# Tuning a helical minibinder against FliS

The starting design was an 86-residue minibinder with four helices, modelled against a mostly helical surface of the flagellar secretion chaperone FliS from Idiomarinaceae. The structures and binding effects described here are plausible, but all were computed and none was measured.

Target sequence: MKKGLNAYKQVGVRDQLGAADAYQVIQMLMQGGIDRMVMAKAAIERKDLSAKSEHISRAIAIVRALNDSLRPVEGGEEITNNLGSLYDFIVDSLSEASRENSVEKIKASQDILSTIKEGWDSIPQDVRQSTLSSHHANAEGF

Starting design: LEGLPPSAKEDPKELKATIAASRALAKSDDDSEEARKLRREVRTFVFYLIGTLDEKALARQAKPFLNTGRFSEEDKAVIRRLIRSQ

The two are predicted to dock like this:
């Protein structure tokens, strides 16, 4: 039990922590983007256009980081392209909302990102662990 | 259940509707063939979403947010751990 169990725990913990960390960082970025959009709407409502511009700029940076964290997937190019196009649409919509001071366009972008986050949050733990660990193992086993 | 998902490339409202419909169906207890098909599509979409993640790229993209993201110290610790594992 002592040495063998510790070896198993160490290997399993490292793989699970790596997969859990990546999953959690995406959740945090999506929530961070949503929070910035909420703050930008509030800034428009109180006519603080400097705060609005800062919050929208931060939301755009977050959505671009999400987009730049995607990789091409053989056999899944259509889905990857559609997700990237959705992130690009959010960025474009936020830029337009900032120019127009449009609470409604920020809300539309927020609803889209929230819907994506709800899908992300709903990934079952076993699928989450298996999929991310499999990508790590495949990268090593080339 | 609502209709089949349209192409997202040409109408972002259609992609939002597709994601929302897929998420609702993933939570449904409806066992019709159409519901089972949509639940498979949602699982496939979610699988591609997680499968498109580049952990090394994510670590690079998350690093600036240690100073600018308004994250808790617990959340920042997760980002730092991801960076170190690369």
């Amino acid at each position: 039990m002592k040495k063998g169990l510790n070896a198993y725990k160490q290997v399993g913990v490292r793989d699970q922590l790596g997969a859990a960390d990546a999953y959690q960082v995406i959740q945090m970025l999506m929530q961070g983007g949503i929070d910035r959009m909420v703050m930008a709407k509030a800034a428009i409502e109180r006519k603080d256009l400097s705060a609005k511009s800062e919050h929208i700029s931060r939301a755009i940076a977050i959505v671009r980081a999400l987009n730049d964290s995607l990789r091409p997937v053989e056999g899944g190019e259509e889905i990857t392209n559609n997700l990237g196009s959705l992130y690009d649409f959010i960025v474009d919509s936020l830029s337009e909302a900032s120019r127009e001071n449009s609470v409604e366009k920020i809300k539309a972008s927020q609803d889209i990102l929230s819907t994506i986050k709800e899908g992300w949050d709903s990934i079952p733990q076993d699928v989450r662990q298996s999929t991310l660990s499999s990508h790590h193992a495949n990268a090593e086993g080339f | 259940l609502e209709g089949l998902p349209p192409s997202a490339k040409e109408d972002p409202k259609e992609l939002k509707a597709t994601i929302a419909a897929s998420r609702a169906l993933a939570k449904s207890d409806d066992d019709s063939e159409e519901a089972r098909k949509l639940r498979r599509e949602v699982r496939t979409f979610v699988f591609y979403l997680i499968g498109t993640l580049d952990e090394k790229a994510l670590a690079r993209q998350a690093k600036p947010f240690l100073n600018t993201g308004r994250f808790s110290e617990e959340d920042k610790a997760v980002i730092r751990r991801l960076i170190r594992s690369q």

The binder's first helix lay across FliS L86, F89, I112 and T115. Its second helix reached from FliS I79 to W120 and I123, then turned into a loop, making backbone hydrogen bonds with FliS S69 and R71 along the way. The third and fourth helices covered the FliS stretch from D21 to L29, and the third also met FliS I62 and A65. Each design below was made from the running best and compared with it, beginning with this one.

## The tip of helix 2

The I50->L/G51->A mutations were predicted to leave affinity for the target about the same. Leucine at binder position 50 touched the same FliS residues as isoleucine had: W120, I123, R128, T131 and L132. Next door, alanine kept the glycine's backbone hydrogen bond to FliS R71 but lost the one to FliS H135. The patch seemed to accept either of two similarly sized hydrophobic side chains. The starting design remained the running best.

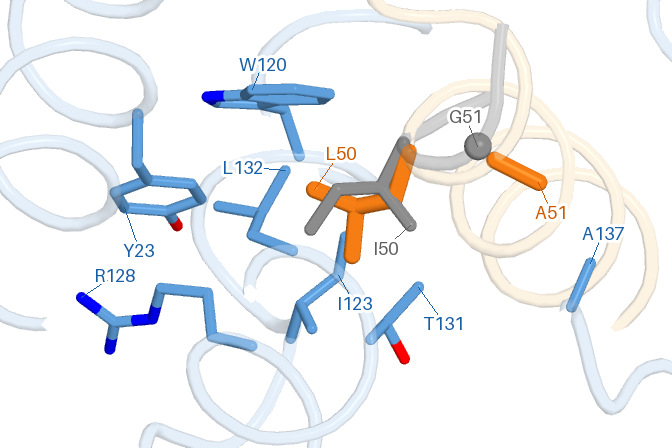
I50->L/G51->A, with old side chains in gray, new ones in orange, and FliS residues including W120, I123, R128 and T131 in blue. These views use one predicted model apiece and draw its polar contacts as dashes; the text counts only contacts that most of the models share.

## Helices 3 and 4

Here's what V78->A did to this binder: it sharply lowered predicted affinity. The valine, on helix 4, had rested against FliS D21 and Q24, and with alanine the binder could not be placed reliably on the target. Even polar residues offer carbon atoms to pack against, and alanine was probably too short to reach them. The valine stayed.

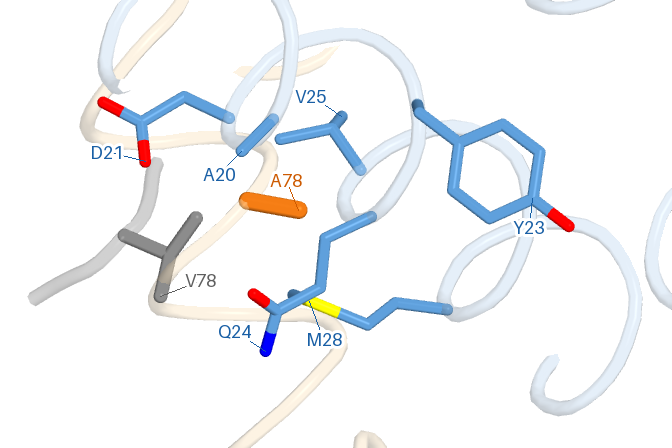
V78->A laid onto the earlier design's pose, near FliS D21, Q24, V25 and M28.

Probably, going by the model, L58->A left the binder holding the target far less tightly. This helix 3 leucine had sat among FliS A22, V25, I26 and S69, a largely nonpolar patch. The alanine design had no dependable binding position. Trimming leucine to a methyl group likely left a gap in the packing, and the mutation was dropped.

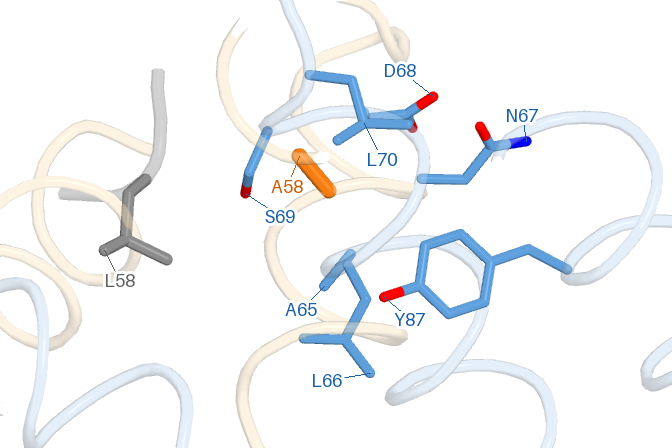
L58->A superimposed on the earlier design's pose, with FliS A65, L66, D68 and S69 nearby.

Under D75->F, predicted affinity for the target went down. The aspartate on helix 4 had leaned on FliS M28. An aromatic ring often pairs well with methionine, yet this design yielded no convincing complex. The ring may have been too bulky for the space, though there were no reliable new contacts to confirm that. The aspartate was retained.

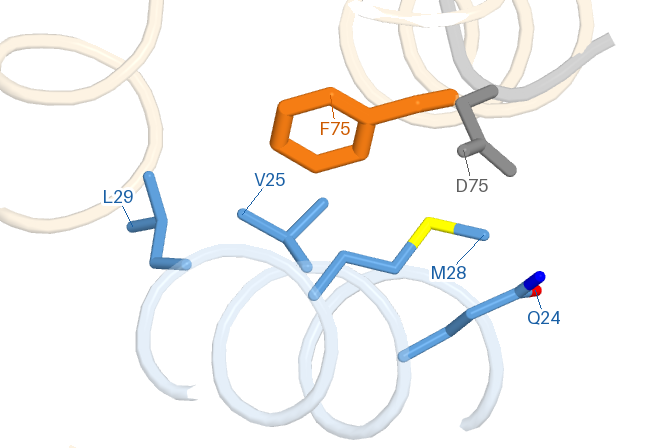
D75->F beside FliS Q24, V25, M28 and L29.

## Along helices 1 and 2

Our model estimated that A20->K greatly diminished binding. The alanine on helix 1 had only grazed FliS T115, but with lysine there the binder's placement became uncertain. So slight a contact did not explain the result. One possibility was that a long, charged side chain disturbed the binder's own packing or its approach to the target. The lysine was not kept.

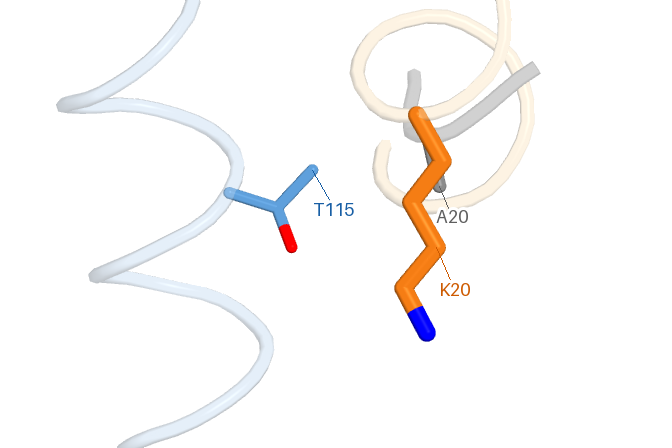
A20->K laid onto the earlier design's pose, next to FliS T115.

The L15->A mutation was predicted to compromise affinity for the target severely. Also on helix 1, this leucine had packed against FliS L86, and no trustworthy pose emerged once it was shortened. Two leucines in contact shield each other from water, and losing that pairing may have loosened the helix from the target. The starting design was still the running best.

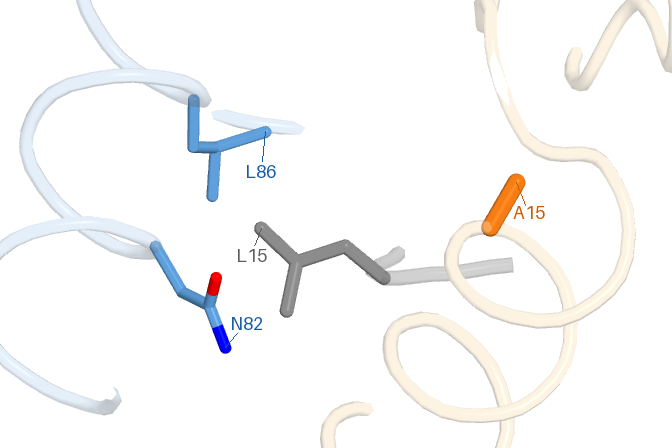
L15->A overlaid on the earlier design's pose, facing FliS N82 and L86.

Here's what V46->L did in the model: it raised affinity by a large margin. Both side chains at this helix 2 position touched FliS I123, but leucine is longer and generally suits a helix better than valine, which branches close to the backbone. Nearby, binder R43 gained a salt bridge with FliS D126 and a contact with FliS V127, while binder L49 reached FliS I123.

There were losses too: binder I50 parted from FliS L132, and binder G51 gave up its hydrogen bond to FliS H135. Together, the changes suggested that helix 2 had settled into a better overall fit. This design became the running best, and V46->L was carried forward.

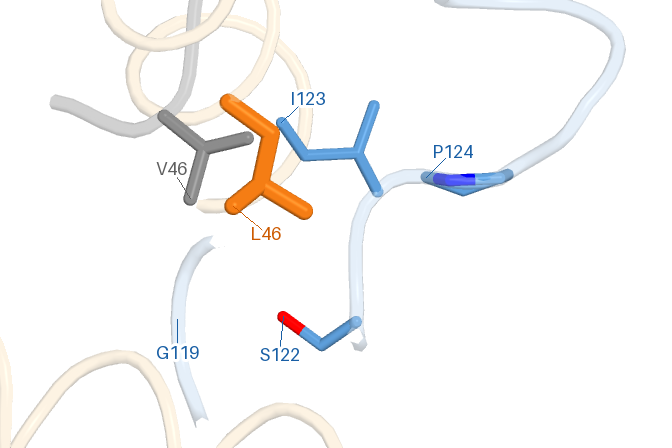
V46->L against FliS G119, S122, I123 and P124.

## Packing on helices 1, 3 and 4

The D75->M/V78->Y pair probably left the binder attached less tightly, according to the prediction. Both original helix 4 residues had touched FliS M28, and the valine had also met FliS D21 and Q24. The new design adopted a different pose, with the methionine on FliS S85 and L86 and the tyrosine on FliS N82. The larger side chains may not have fitted the original site, but their separate effects were unclear. Neither was kept.

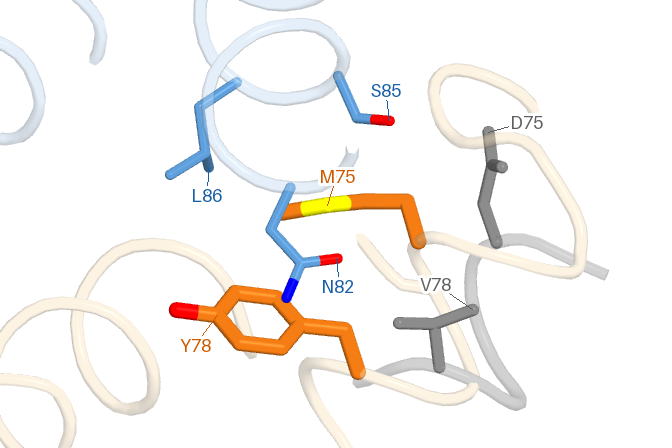
D75->M/V78->Y near FliS N82, S85 and L86, with the old binder laid onto the new pose.

Under I19->T/L58->I, computed affinity fell steeply. Binder I19 had spanned FliS T115, E118 and G119, whereas the smaller, more polar threonine made no lasting contact. Isoleucine at binder position 58 still met FliS A22, V25 and I26 but no longer reached FliS S69.

The pose also shifted. Binder S22, L25 and L46 found new contacts, but binder L46 left FliS I123 and binder R43 lost FliS D126 and V127. Either mutation, or both, could have caused the slip, and the pair was discarded.

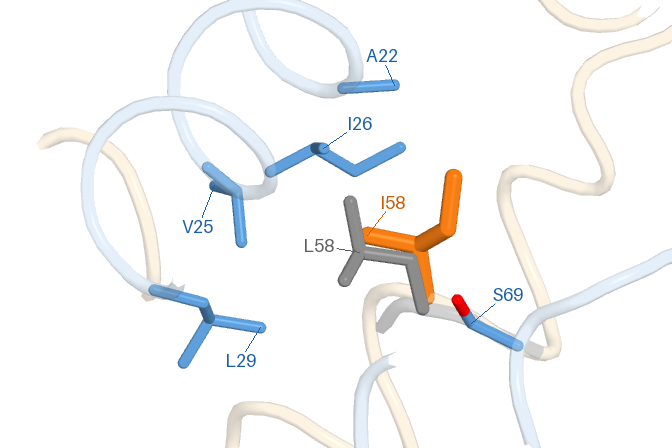
L58->I among FliS A22, V25, I26, L29 and S69.

Our model estimated that L58->K weakened binding drastically. Where leucine had nestled against FliS A22, V25, I26 and S69, lysine gave no credible bound arrangement. It has the length that alanine lacks, but burying its charge among nonpolar groups would be costly. Taken together, the designs at binder position 58 suggested a need for both bulk and hydrophobicity, and perhaps for leucine's particular shape. The V46->L design remained the running best.

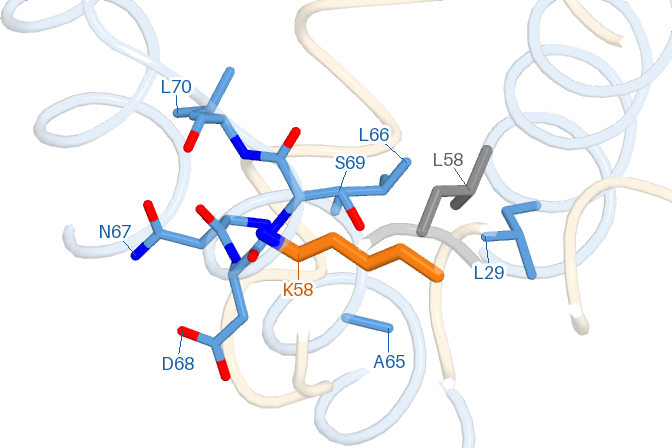
L58->K placed on the earlier design's pose, near FliS L29, A65, D68 and S69.

## Helices 1 and 2 and the loop after helix 3

The P12->Y/R70->D mutations boosted predicted affinity for the target. In the running best, the proline on helix 1 had only brushed FliS T115. Tyrosine packed against FliS L86, I112 and T115 and formed a hydrogen bond with that threonine, a natural match for a nonpolar ring with a polar tip. Binder L4 also gained a contact with FliS L86 and binder S7 a hydrogen bond with FliS N82, although binder D11 came close to the similarly charged FliS E78.

In the loop, binder R70 had touched FliS R36 and M39, putting two positive charges side by side. Aspartate instead made salt bridges with FliS R36 and R58. Both mutations made chemical sense, but neither was tested alone, so the gain belonged to the pair. Both joined the running best.

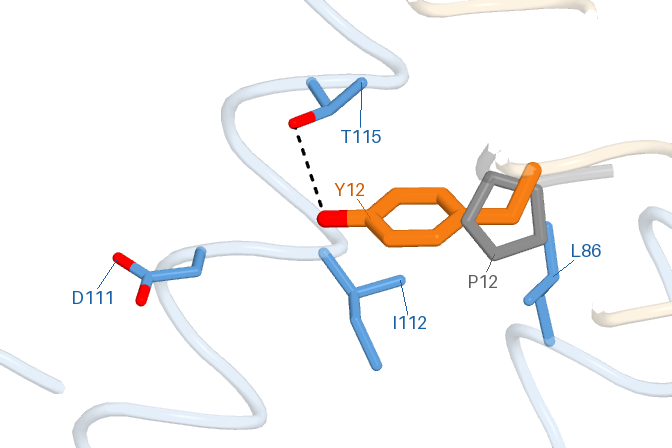
P12->Y alongside FliS L86, D111, I112 and T115.

Here's what L46->W/F71->V did to this binder: it kept modelled affinity roughly unchanged. On helix 2, tryptophan spread over FliS G119, S122, I123 and P124, where leucine had touched only the isoleucine. In the loop, valine gave up the phenylalanine's packing on FliS M28 and L29 and scarcely reached FliS R58. A gain at one site might have offset a loss at the other, or both effects might have been small. The pair was not carried forward.

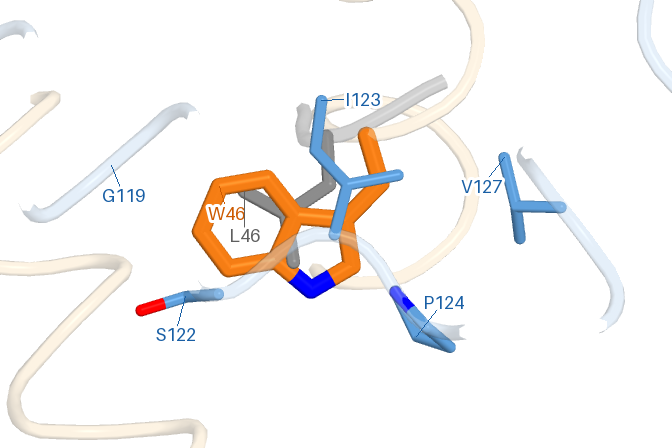
L46->W over FliS G119, S122, I123, P124 and V127.

By the model's estimate, D11->F probably left the binder gripping the target more tightly. The aspartate on helix 1 had hydrogen-bonded to FliS N82 but sat near the negative FliS E78. Phenylalanine removed that charge and packed against FliS I79, N82, L83 and L86.

Binder F45 and L49 lost their contacts with FliS I79, and binder T52 lost its contact with FliS L83, so the ring partly took over a surface held by helix 2. Hydrophobic burial and relief of repulsion could both have contributed. This design became the running best.

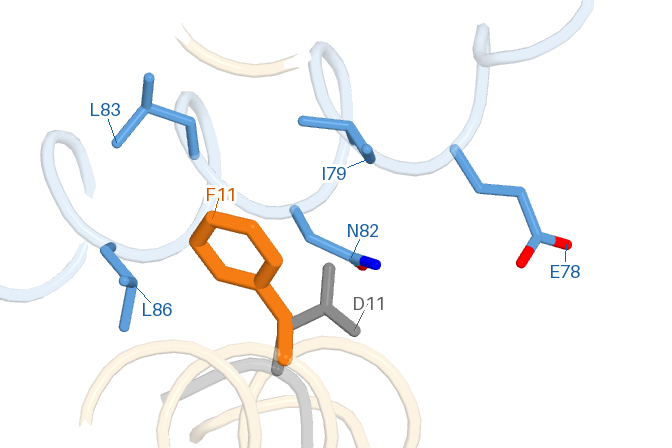
D11->F with FliS E78, I79, N82, L83 and L86.

## Around the edges of the interface

Under F47->S, expected affinity for the target held about steady. The phenylalanine on helix 2 had rested on FliS T131, while serine made only glancing contact with FliS V127 and T131. Binder L53 also lost a backbone hydrogen bond to FliS R71. The ring apparently added little at this spot despite its size. The running best was unchanged.

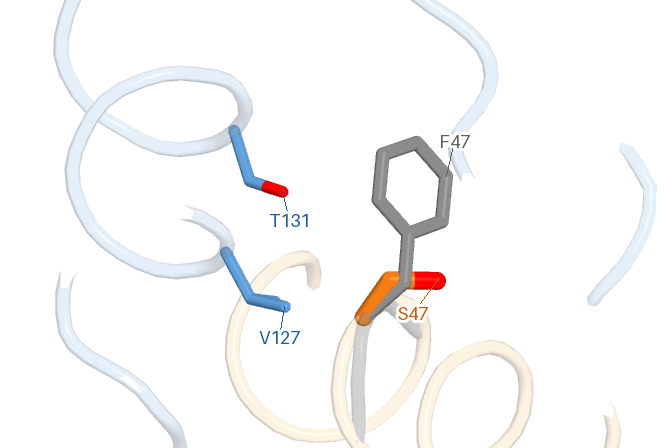
F47->S opposite FliS V127 and T131.

Our model estimated that A57->Y/D75->G made little difference to binding. On helix 3, alanine had skimmed FliS D68 and S69, and tyrosine packed against the serine. On helix 4, glycine lost most of the aspartate's contact with FliS M28. Set beside the phenylalanine and methionine designs, this hinted that binder position 75 tolerated shrinking better than growing, though the tyrosine could have masked a cost. Neither mutation was adopted.

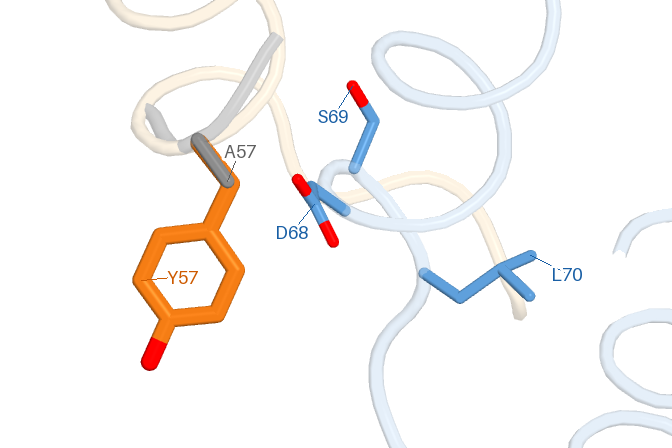
A57->Y beside FliS D68, S69 and L70.

The K16->R/R43->K mutations essentially spared predicted affinity for the target. On helix 1, arginine touched FliS T115 more lightly than lysine had. On helix 2, lysine preserved the arginine's salt bridge with FliS D126 and added a contact with FliS V127. Both swaps conserved positive charge, and either basic side chain seemed able to partner the target's aspartate. The running best stayed as it was.

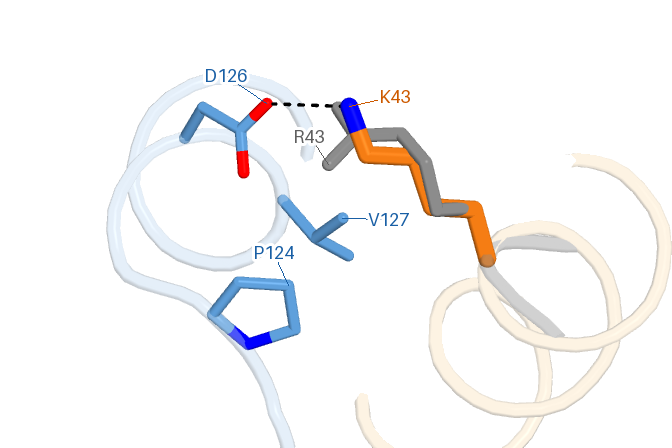
R43->K near FliS P124, D126 and V127.

As for what D54->S did to this binder, it left computed affinity much the same. In the loop between helices 2 and 3, serine kept both the backbone-to-backbone hydrogen bond with FliS S69 and the packing against FliS R71. A backbone bond needs no particular side chain, which may explain the tolerance. Binder T52 and A57 gained contacts with FliS I79 and S69, respectively, without evident benefit, and the mutation was not kept.

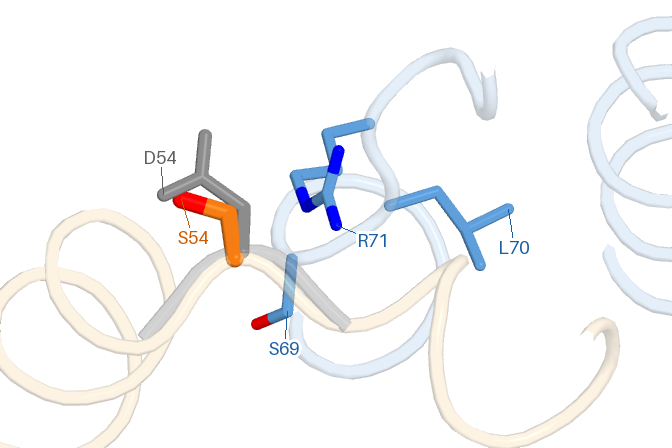
D54->S next to FliS S69, L70 and R71.

## The whole interface

The best design overall carried D11->F/P12->Y/V46->L/R70->D. It was predicted to bind far better than the starting design, and its interface was modelled with confidence.

Final design: LEGLPPSAKEFYKELKATIAASRALAKSDDDSEEARKLRREVRTFLFYLIGTLDEKALARQAKPFLNTGDFSEEDKAVIRRLIRSQ

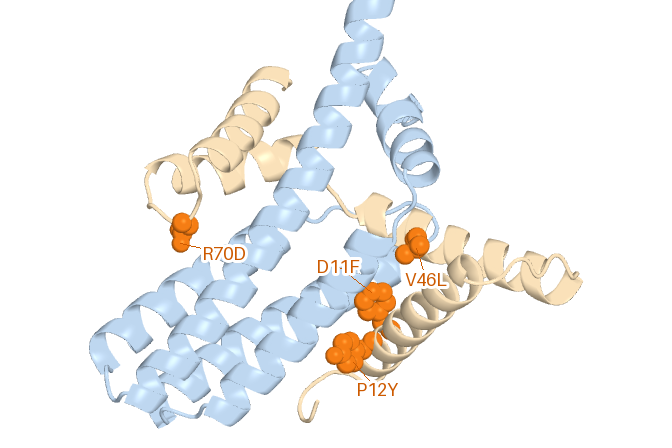
The final complex, with FliS in pale blue, the binder in pale orange, and the side chains that differ from the start as orange spheres.

Against FliS, the predictions favored well-fitted hydrophobic side chains on all four binder helices. These included binder L15 on helix 1, leucine rather than valine at position 46 against FliS I123, binder L58 against FliS A22, V25 and I26, and binder V78 beside FliS D21 and Q24. Aromatic rings suited the start of helix 1, with binder F11 on the patch around FliS L83 and, as part of a double mutation, binder Y12 against FliS I112 and T115.

Around that packing, the favored designs matched the target's charges, with an acid at binder position 70 facing FliS R36 and R58 and a base at binder position 43 facing FliS D126. They also kept the backbone hydrogen bonds to FliS S69 and R71, while binder positions 47 and 54 each accepted serine. The predictions argued against cutting binder positions 15, 58 or 78 down to alanine, placing lysine at 20 or 58, adding bulk at 75, or combining threonine at 19 with isoleucine at 58.